# Shaping a nanobody against a putative pre-16S rRNA nuclease

The starting design is a 123-residue nanobody that sits with all three CDR loops against a strand and the neighbouring helices of its target, a putative pre-16S rRNA nuclease from Chloroflexota.

Target sequence: MEAIVKYLGLDIGDKRVGVACGDAEVRIATPLQVIARGTIEQDARALAQIAREYDAAHLIVGLPRNMDGTQGAQANAVIAYAQNIARALDLPLTLWDERLTTVEATRRTHETGARGKKSRRNLDAIAAAVILQDFLDSQLGQATEDTGDTEGVGKDEAFFAS

Starting nanobody: QVQLQESGGGLVQAGGSLRLSCAASGRTGSLNTIGWFRQAPGKEREFVTAINLIVDSTNYADSVKGRFTISRDNAKNTAYLQMNSLKPEDTAVYYCAGSDIFLALRSKDFDYWGQGTQVTVSS

Co-folded model of the target and the binder:
Amino acid sequence: MEAIVKYLGLDIGDKRVGVACGDAEVRIATPLQVIARGTIEQDARALAQIAREYDAAHLIVGLPRNMDGTQGAQANAVIAYAQNIARALDLPLTLWDERLTTVEATRRTHETGARGKKSRRNLDAIAAAVILQDFLDSQLGQATEDTGDTEGVGKDEAFFAS
Amino acid sequence: QVQLQESGGGLVQAGGSLRLSCAASGRTGSLNTIGWFRQAPGKEREFVTAINLIVDSTNYADSVKGRFTISRDNAKNTAYLQMNSLKPEDTAVYYCAGSDIFLALRSKDFDYWGQGTQVTVSS
Repeated sequence: MEAIVKYLGLDIGDKRVGVACGDAEVRIATPLQVIARGTIEQDARALAQIAREYDAAHLIVGLPRNMDGTQGAQANAVIAYAQNIARALDLPLTLWDERLTTVEATRRTHETGARGKKSRRNLDAIAAAVILQDFLDSQLGQATEDTGDTEGVGKDEAFFAS
Repeated sequence: QVQLQESGGGLVQAGGSLRLSCAASGRTGSLNTIGWFRQAPGKEREFVTAINLIVDSTNYADSVKGRFTISRDNAKNTAYLQMNSLKPEDTAVYYCAGSDIFLALRSKDFDYWGQGTQVTVSS
């Protein structure tokens, strides 16, 4: 039985990290929690515990590019932080372009309906889930090329998430 | 889903040059790394070079440093391998490979593979 790849999705902000999980079989990203940033060592310990609990084997981290597609100071800081976390956890890392409009639109929609600070903290975990879900969807749409044994049909159509 | 198609292979004299192309199509937004591997007859597939699409850093196998250059053209969604000062030992099938992993270098780190293009360097 082949191991199913399990993921943690991260939305790395200045003060908080949103965390989501998902896997390559079900392909549904679920918001988990938000951690408050401390030192890199404190953050790595918190994230390692979460990764162990969910048996995660791969980190998916949103990359906040500028609207014109270039990388600014925020993107560079995210890259550096993500590399340090991935090294500390000894996990492979993928940086995923957030398409700021999609994640930002999700945050704005929930903020206009949000009721209090607890709801705003949940927004970071939801943003992480959006990032991870976009990544999982990118892996699913190869019905004609990556099917292996099945003609023109994906291996597990019953788990088509979107 | 990512599809990769190589082109530009052929027969060339030792000391000559070739430029390989790798056109990427499909949902390429997940790609963090594009690389080239090669497999000579009777040998295992080996790493040649890779470029990180996020930070534009490059890695080269020692056997090709100074002779080969990887580059990309984002507008065309294409990566290139410029091969100069070719030697008979460079003869192989060259594969373009793509990975979602930020620091992909090993064959197992790559999820997407092209069909390969033959490069033959004659003495």

Residues are numbered sequentially along each chain, without an antibody scheme. All structures and binding effects here are computed, and only experiments could confirm them.

In CDR3, the backbones of Asp100 and Phe102 hydrogen-bond to target Thr94 and Leu93, respectively, while Ile101 rests on target Pro92. In CDR1, Asn32 hydrogen-bonds to the backbone of target Leu95, and Ser30 lies against target Trp96 and Phe135. CDR2 sets Ile54 and Val55 against target Ile79. Each variant is made from, and compared with, the best design so far, called the incumbent.

## The target strand and the helix beside it

What's the verdict on Asn32Gln/Asp100Asn?

Result: Unfavourable, with far weaker predicted binding. In the incumbent, Asn32 bonds to the target strand, and Asp100 both touches target Phe135 and hydrogen-bonds to target Gln139. The swaps look mild, lengthening one side chain and neutralising the other, yet the variant cannot be placed reliably on the target. Either could be responsible.

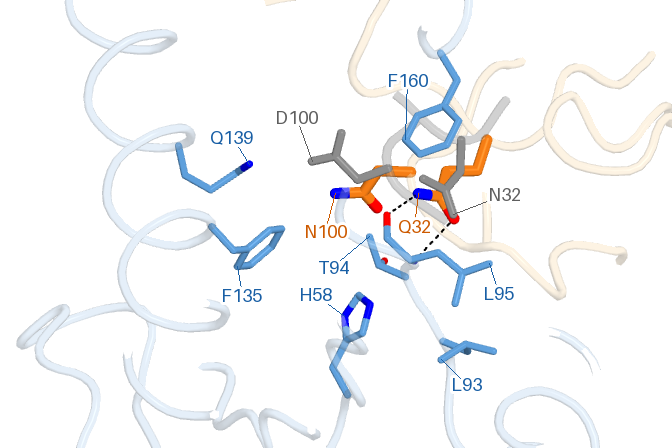
Asn32Gln/Asp100Asn near target Thr94, Leu95, Phe135 and Gln139, with old side chains gray, new ones orange and target residues blue. Throughout, dashed lines are the polar contacts of just the one model drawn; some don't hold up in repeat predictions, and the text doesn't count them.

Is the nanobody a worse binder than the incumbent after Asp100Leu?

Result: No, it is predicted to bind better, and the swap is kept. Leucine preserves the backbone bond to target Thr94 and the contact with Phe135, but gives up the bond to Gln139. A nonpolar side chain plausibly suits that aromatic neighbour better than a carboxylate does. The nanobody also resettles, which may help: its Arg27 leaves target Ser138 for a salt bridge with Asp134, and its Ile101 reaches target His58.

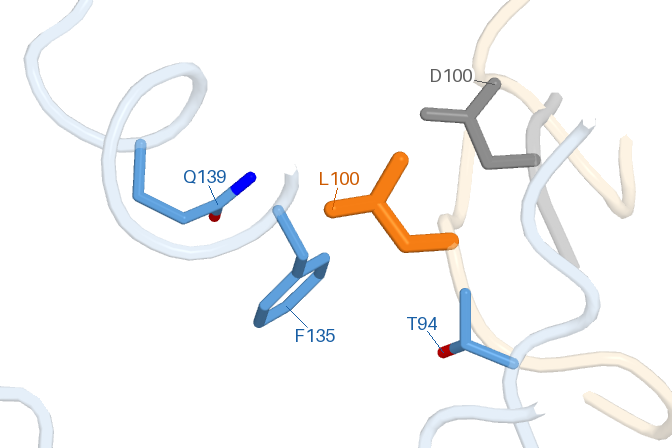
Asp100Leu with target Thr94, Phe135 and Gln139.

## CDR1 and its surroundings

Suppose Gly26Lys/Thr28Lys were present. Would the nanobody become a poorer binder?

Result: No, it is predicted to be about as good as before, and the incumbent stays. Position 26 loses a faint contact with target Glu157, and position 28 trades its rest on target Phe159 for a brush with Ser138. Binder Leu31 picks up Phe159, while the recently gained contacts with target Asp134 and His58 disappear. Neither lysine finds a steady acidic partner.

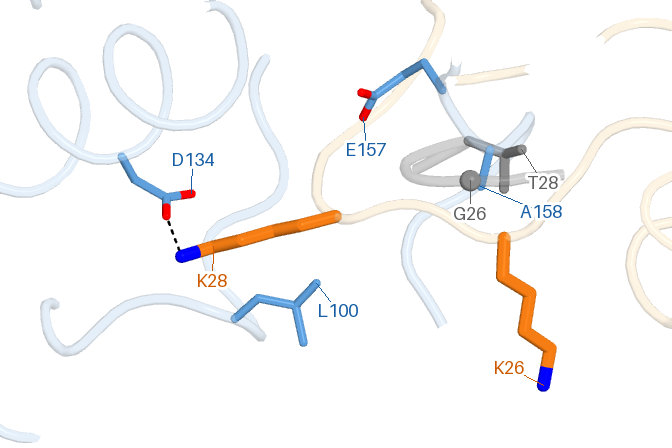
Gly26Lys/Thr28Lys near target Leu100, Asp134 and Glu157, with the old binder laid onto the new pose.

What's the verdict on Asn32Tyr?

Result: Unfavourable, with far weaker computed binding. Asparagine's small amide hydrogen-bonds to the backbone of target Leu95, whereas with tyrosine no dependable bound arrangement emerges. A bulky ring probably cannot fit so close to the strand and reproduce that bond. Because this swap comes alone, it shows that position 32 itself is sensitive.

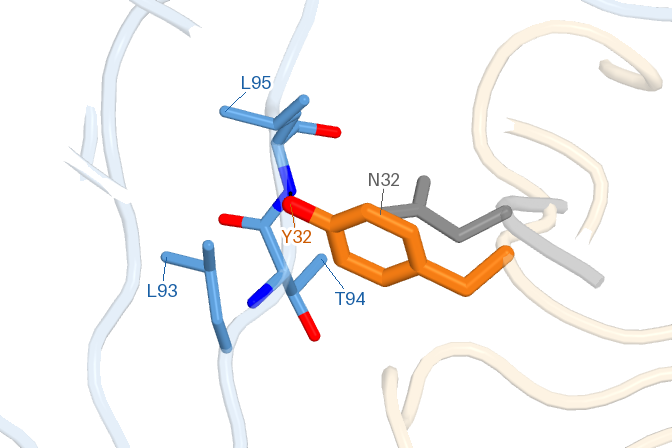
Asn32Tyr beside target Leu93, Thr94 and Leu95.

Is the nanobody a worse binder than the incumbent after Thr28Arg/Asn32Lys/Ile54Thr?

Result: Yes, it is predicted to bind far worse. Beforehand, Thr28 leans on target Phe159, Asn32 bonds to the strand, and Ile54 nestles among target Leu63, Ile79 and Leu95 while its backbone bonds to Gln71. The variant's placement is too uncertain to give new contacts. Losing Asn32 is again a likely cause, though a smaller, more polar threonine may also suit the hydrophobic patch poorly.

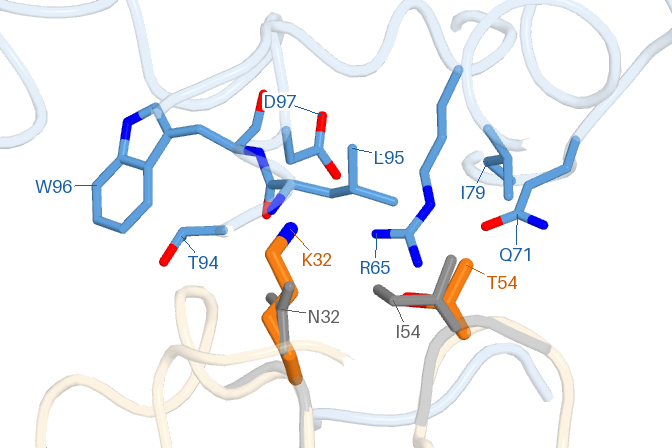
Asn32Lys and Ile54Thr near target Gln71, Ile79 and Leu95, with the variant laid onto the earlier design's pose.

Suppose Gly29Leu/Ile34Met/Asp111Ala were present. Would the nanobody become a poorer binder?

Result: No, it is predicted to become a better one, and all three swaps carry forward. Gly29 only grazes the target's own Leu100 and Phe159, but in the adjusted pose Leu29 settles against target Leu100. Position 34 has no lasting target contact before or after, and Ala111 in CDR3 gains just a light touch on target Gln142. The leucine pairing is the most evident explanation, although this variant does not isolate it.

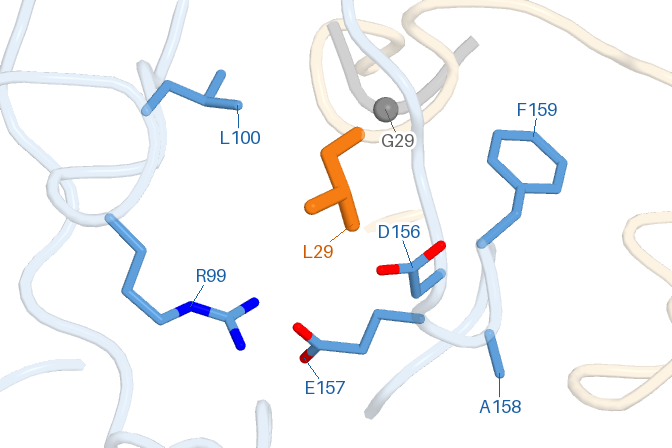
Gly29Leu with target Arg99, Leu100 and Phe159.

## CDR2 and the rim of the interface

What's the verdict on Leu29Gly/Val55Asp?

Result: Unfavourable, with far weaker binding expected. Back as glycine, position 29 hardly reaches target Leu100, and as the nanobody moves, its Arg27 loses both a contact and a hydrogen bond with that residue. In CDR2, Val55 skims target Ile79, while Asp55 finds no steady partner. This fits a useful role for Leu29, but placing a charge near a hydrophobic patch may also be costly.

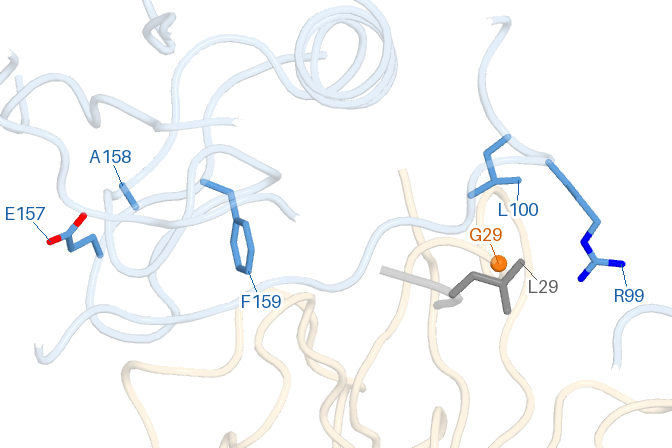
Leu29Gly with target Arg99, Leu100 and Phe159.

Is the nanobody a worse binder than the incumbent after Ser57Thr?

Result: No, its modelled binding is about the same, so the swap is not adopted. Neither serine nor threonine at this CDR2 position keeps contact with the target. Although the nanobody's placement changes, the extra methyl group apparently has nothing to engage.

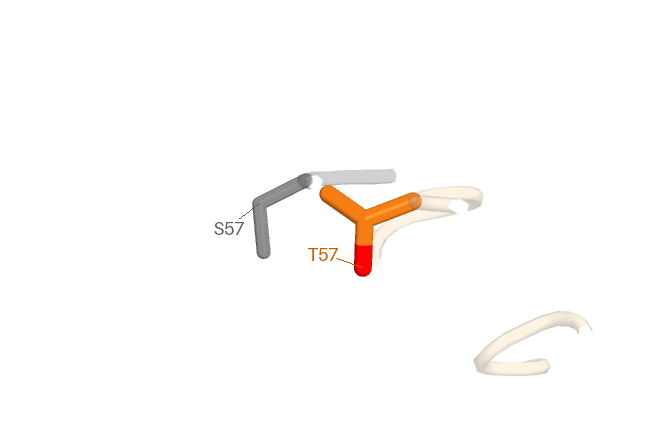
Ser57Thr, with no target residue close enough to be drawn.

Suppose Arg27Lys/Thr28Leu were present. Would the nanobody become a poorer binder?

Result: Yes, a poorer one, by prediction. In the incumbent's CDR1, Arg27 forms a salt bridge with target Asp134, lies against target Leu100 and bonds to its backbone. Lys27 merely brushes target Ser138, Gln142 and Phe160. Leu28, replacing an unengaged threonine, adds only glancing contacts with target Leu100 and the target's tail. Binder Leu29, Ile101 and Tyr112 also lose interactions. Lysine keeps the charge, so arginine's reach and broad hydrogen-bonding head may be what is missed, though Leu28 could share the blame.

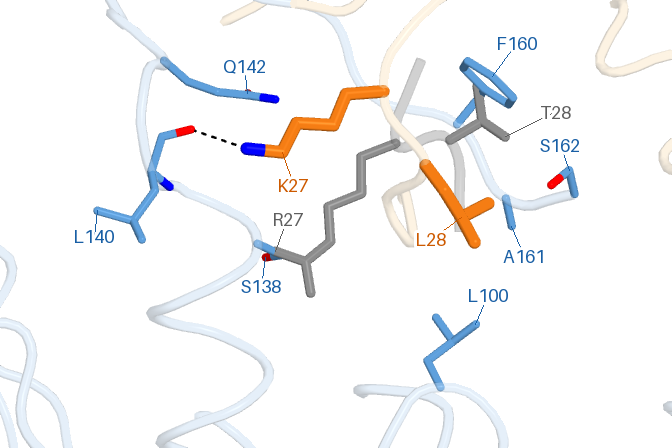
Arg27Lys/Thr28Leu near target Leu100, Ser138, Gln142 and Phe160, with the old binder laid onto the new pose.

What's the verdict on Leu31Asn/Tyr112Trp?

Result: Unfavourable, with weaker predicted binding. Framework Tyr112 both touches and hydrogen-bonds to target Gln142, and tryptophan, which lacks the hydroxyl, keeps only the touch. Position 31 in CDR1 has no stable target contact in either form. The repositioned nanobody gains contacts with target Thr94 and Ile79, but its Arg27 lets go of target Leu100 and Asp134. The lost polar interactions may outweigh those gains.

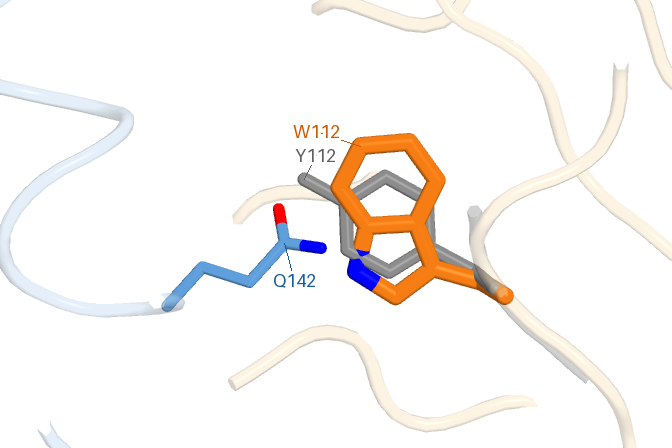
Tyr112Trp beside target Gln142.

## CDR3 along the target strand

Is the nanobody a worse binder than the incumbent after Ile101Val/Leu103Asn?

Result: No, it is computed to bind better, and this variant becomes the incumbent. Ile101 sits against target His58 and Pro92, whereas the smaller valine only skims them, along with Leu93 and Thr94. Leu103 has no steady partner, and Asn103 just reaches target Gln83. These contacts do not explain the gain, though replacing a possibly exposed leucine with a polar residue could help.

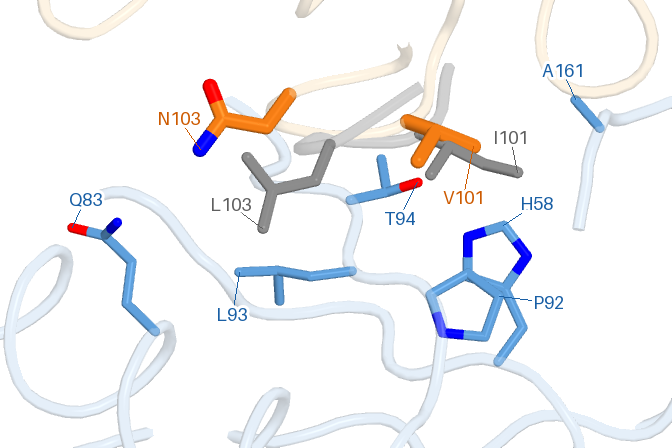
Ile101Val/Leu103Asn with target His58, Gln83, Pro92, Leu93 and Thr94.

Suppose Asn32Gln/Val101Pro were present. Would the nanobody become a poorer binder?

Result: Yes, it is expected to be a far poorer one. Asn32 lies against target Thr94 and bonds to Leu95, and Val101 lightly touches the same strand, but the variant yields no trustworthy complex. Glutamine may carry its amide too far for that bond. Proline could also distort the backbone between binder Leu100 and Phe102, both of which bond to the strand.

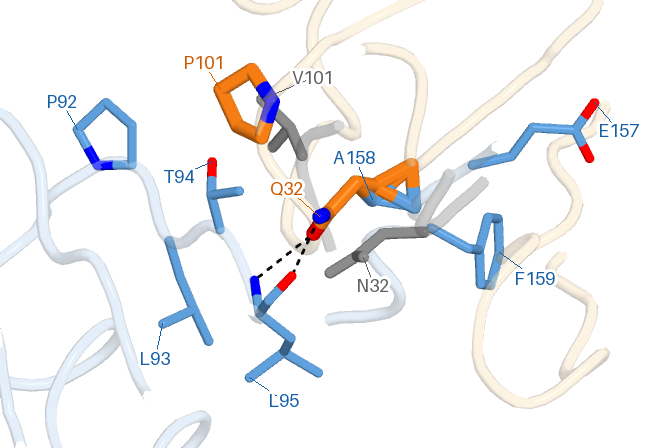
Asn32Gln/Val101Pro near target Pro92, Leu93, Thr94 and Leu95.

What's the verdict on Val55Ser/Leu100Ile?

Result: Unfavourable, with weaker modelled binding. Serine loses valine's slight contact with target Ile79. Ile100 keeps the backbone bond to target Thr94 and rests against Phe135, which binder Leu100 no longer does in this incumbent, so the contacts offer no clear explanation. Isoleucine's branching near the backbone, or the polarity of Ser55, might be responsible.

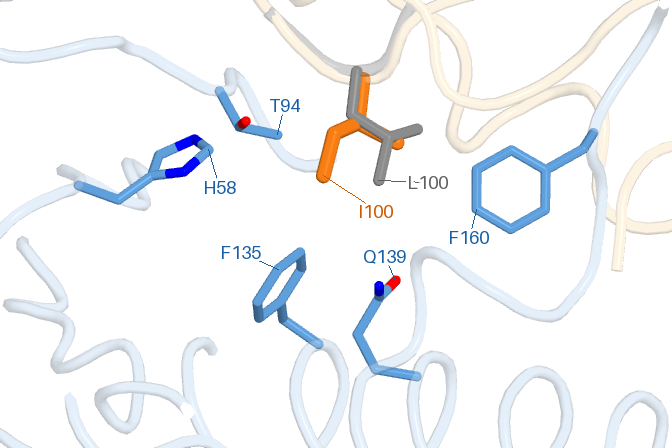
Leu100Ile with target Thr94, Phe135 and Gln139.

Is the nanobody a worse binder than the incumbent after Val55Gly/Leu100Asn/Lys108Gly?

Result: Yes, it is predicted to bind far worse. Asn100 retains the backbone bond to target Thr94, Gly55 loses the touch on target Ile79, and position 108 has no lasting target contact either way. Other losses appear as the nanobody moves: its Leu29 parts from target Leu100, and its Ile54 from target Leu63 and Gln71. The glycines may loosen their loops, but their effect cannot be separated from that of Asn100.

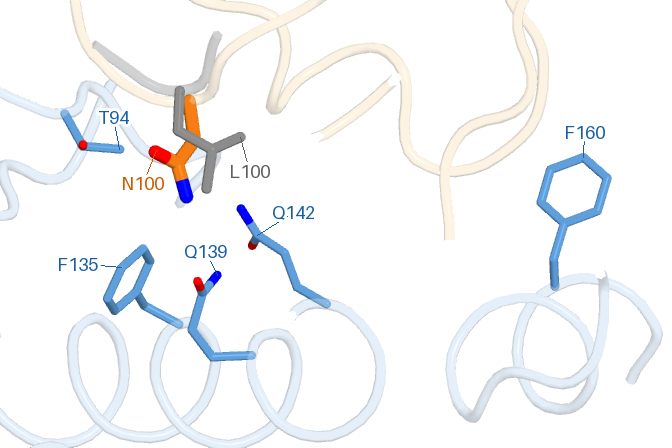
Leu100Asn with target Thr94, Phe135, Gln139 and Gln142.

Suppose Leu100Arg/Phe110Ile were present. Would the nanobody become a poorer binder?

Result: Yes, it is predicted to be a poorer one. Arg100 keeps the backbone bond to target Thr94, lies against Trp96 and Ser138, and adds hydrogen bonds to Ser138 and Gln142. Binder position 110 has no steady target contact before or after. Extra bonds need not mean better binding: stripping water from arginine may cost more than they return, or Phe110 may support the shape of CDR3.

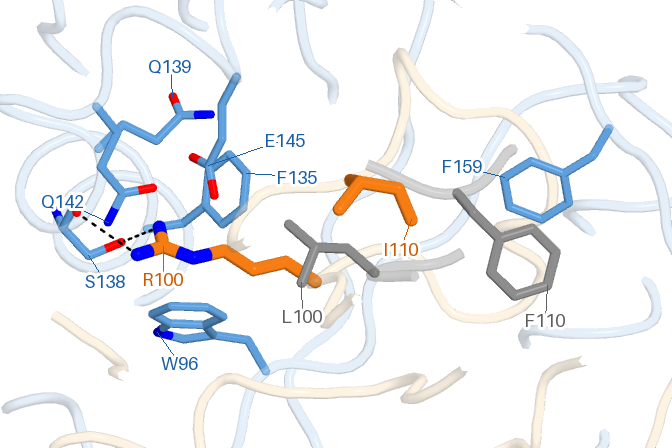
Leu100Arg/Phe110Ile with target Trp96, Phe135, Ser138 and Gln142.

## The interface as a whole

The best design carries Gly29Leu/Ile34Met/Asp100Leu/Ile101Val/Leu103Asn/Asp111Ala. It is predicted to bind far better than the starting nanobody, and its interface is modelled with confidence.

Final sequence: QVQLQESGGGLVQAGGSLRLSCAASGRTLSLNTMGWFRQAPGKEREFVTAINLIVDSTNYADSVKGRFTISRDNAKNTAYLQMNSLKPEDTAVYYCAGSLVFNALRSKDFAYWGQGTQVTVSS

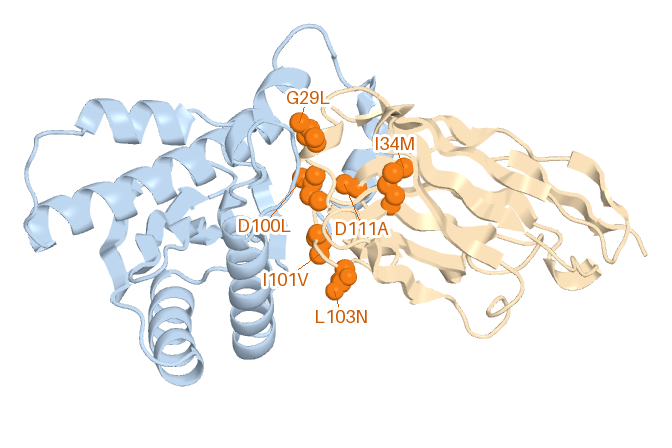
The whole final complex, with the target pale blue, the binder pale orange and side chains that differ from the start as orange spheres.

So what does this target want from a binder? The predictions favour hydrogen bonds to its Leu93 to Leu95 strand, supplied by the binder's Asn32 and the backbones of its Leu100 and Phe102. Around these they favour nonpolar side chains: Ile54 against target Leu63, Ile79 and Leu95, Phe102 against target Ile79, Gln83, Leu93 and Leu95, and Leu29 against target Leu100. Phe102 is never swapped, so its case rests on contacts alone. At binder position 100, leucine beats aspartate directly, while the alternatives lose only alongside other swaps. At the rim, the favoured design keeps Arg27, paired with target Asp134, and Tyr112.

Above all, the predictions argue against replacing Asn32, since every variant that does so fares far worse. More tentatively, they disfavour proline at binder position 101, lysine at 27, and polar residues or glycine in place of Ile54 or Val55.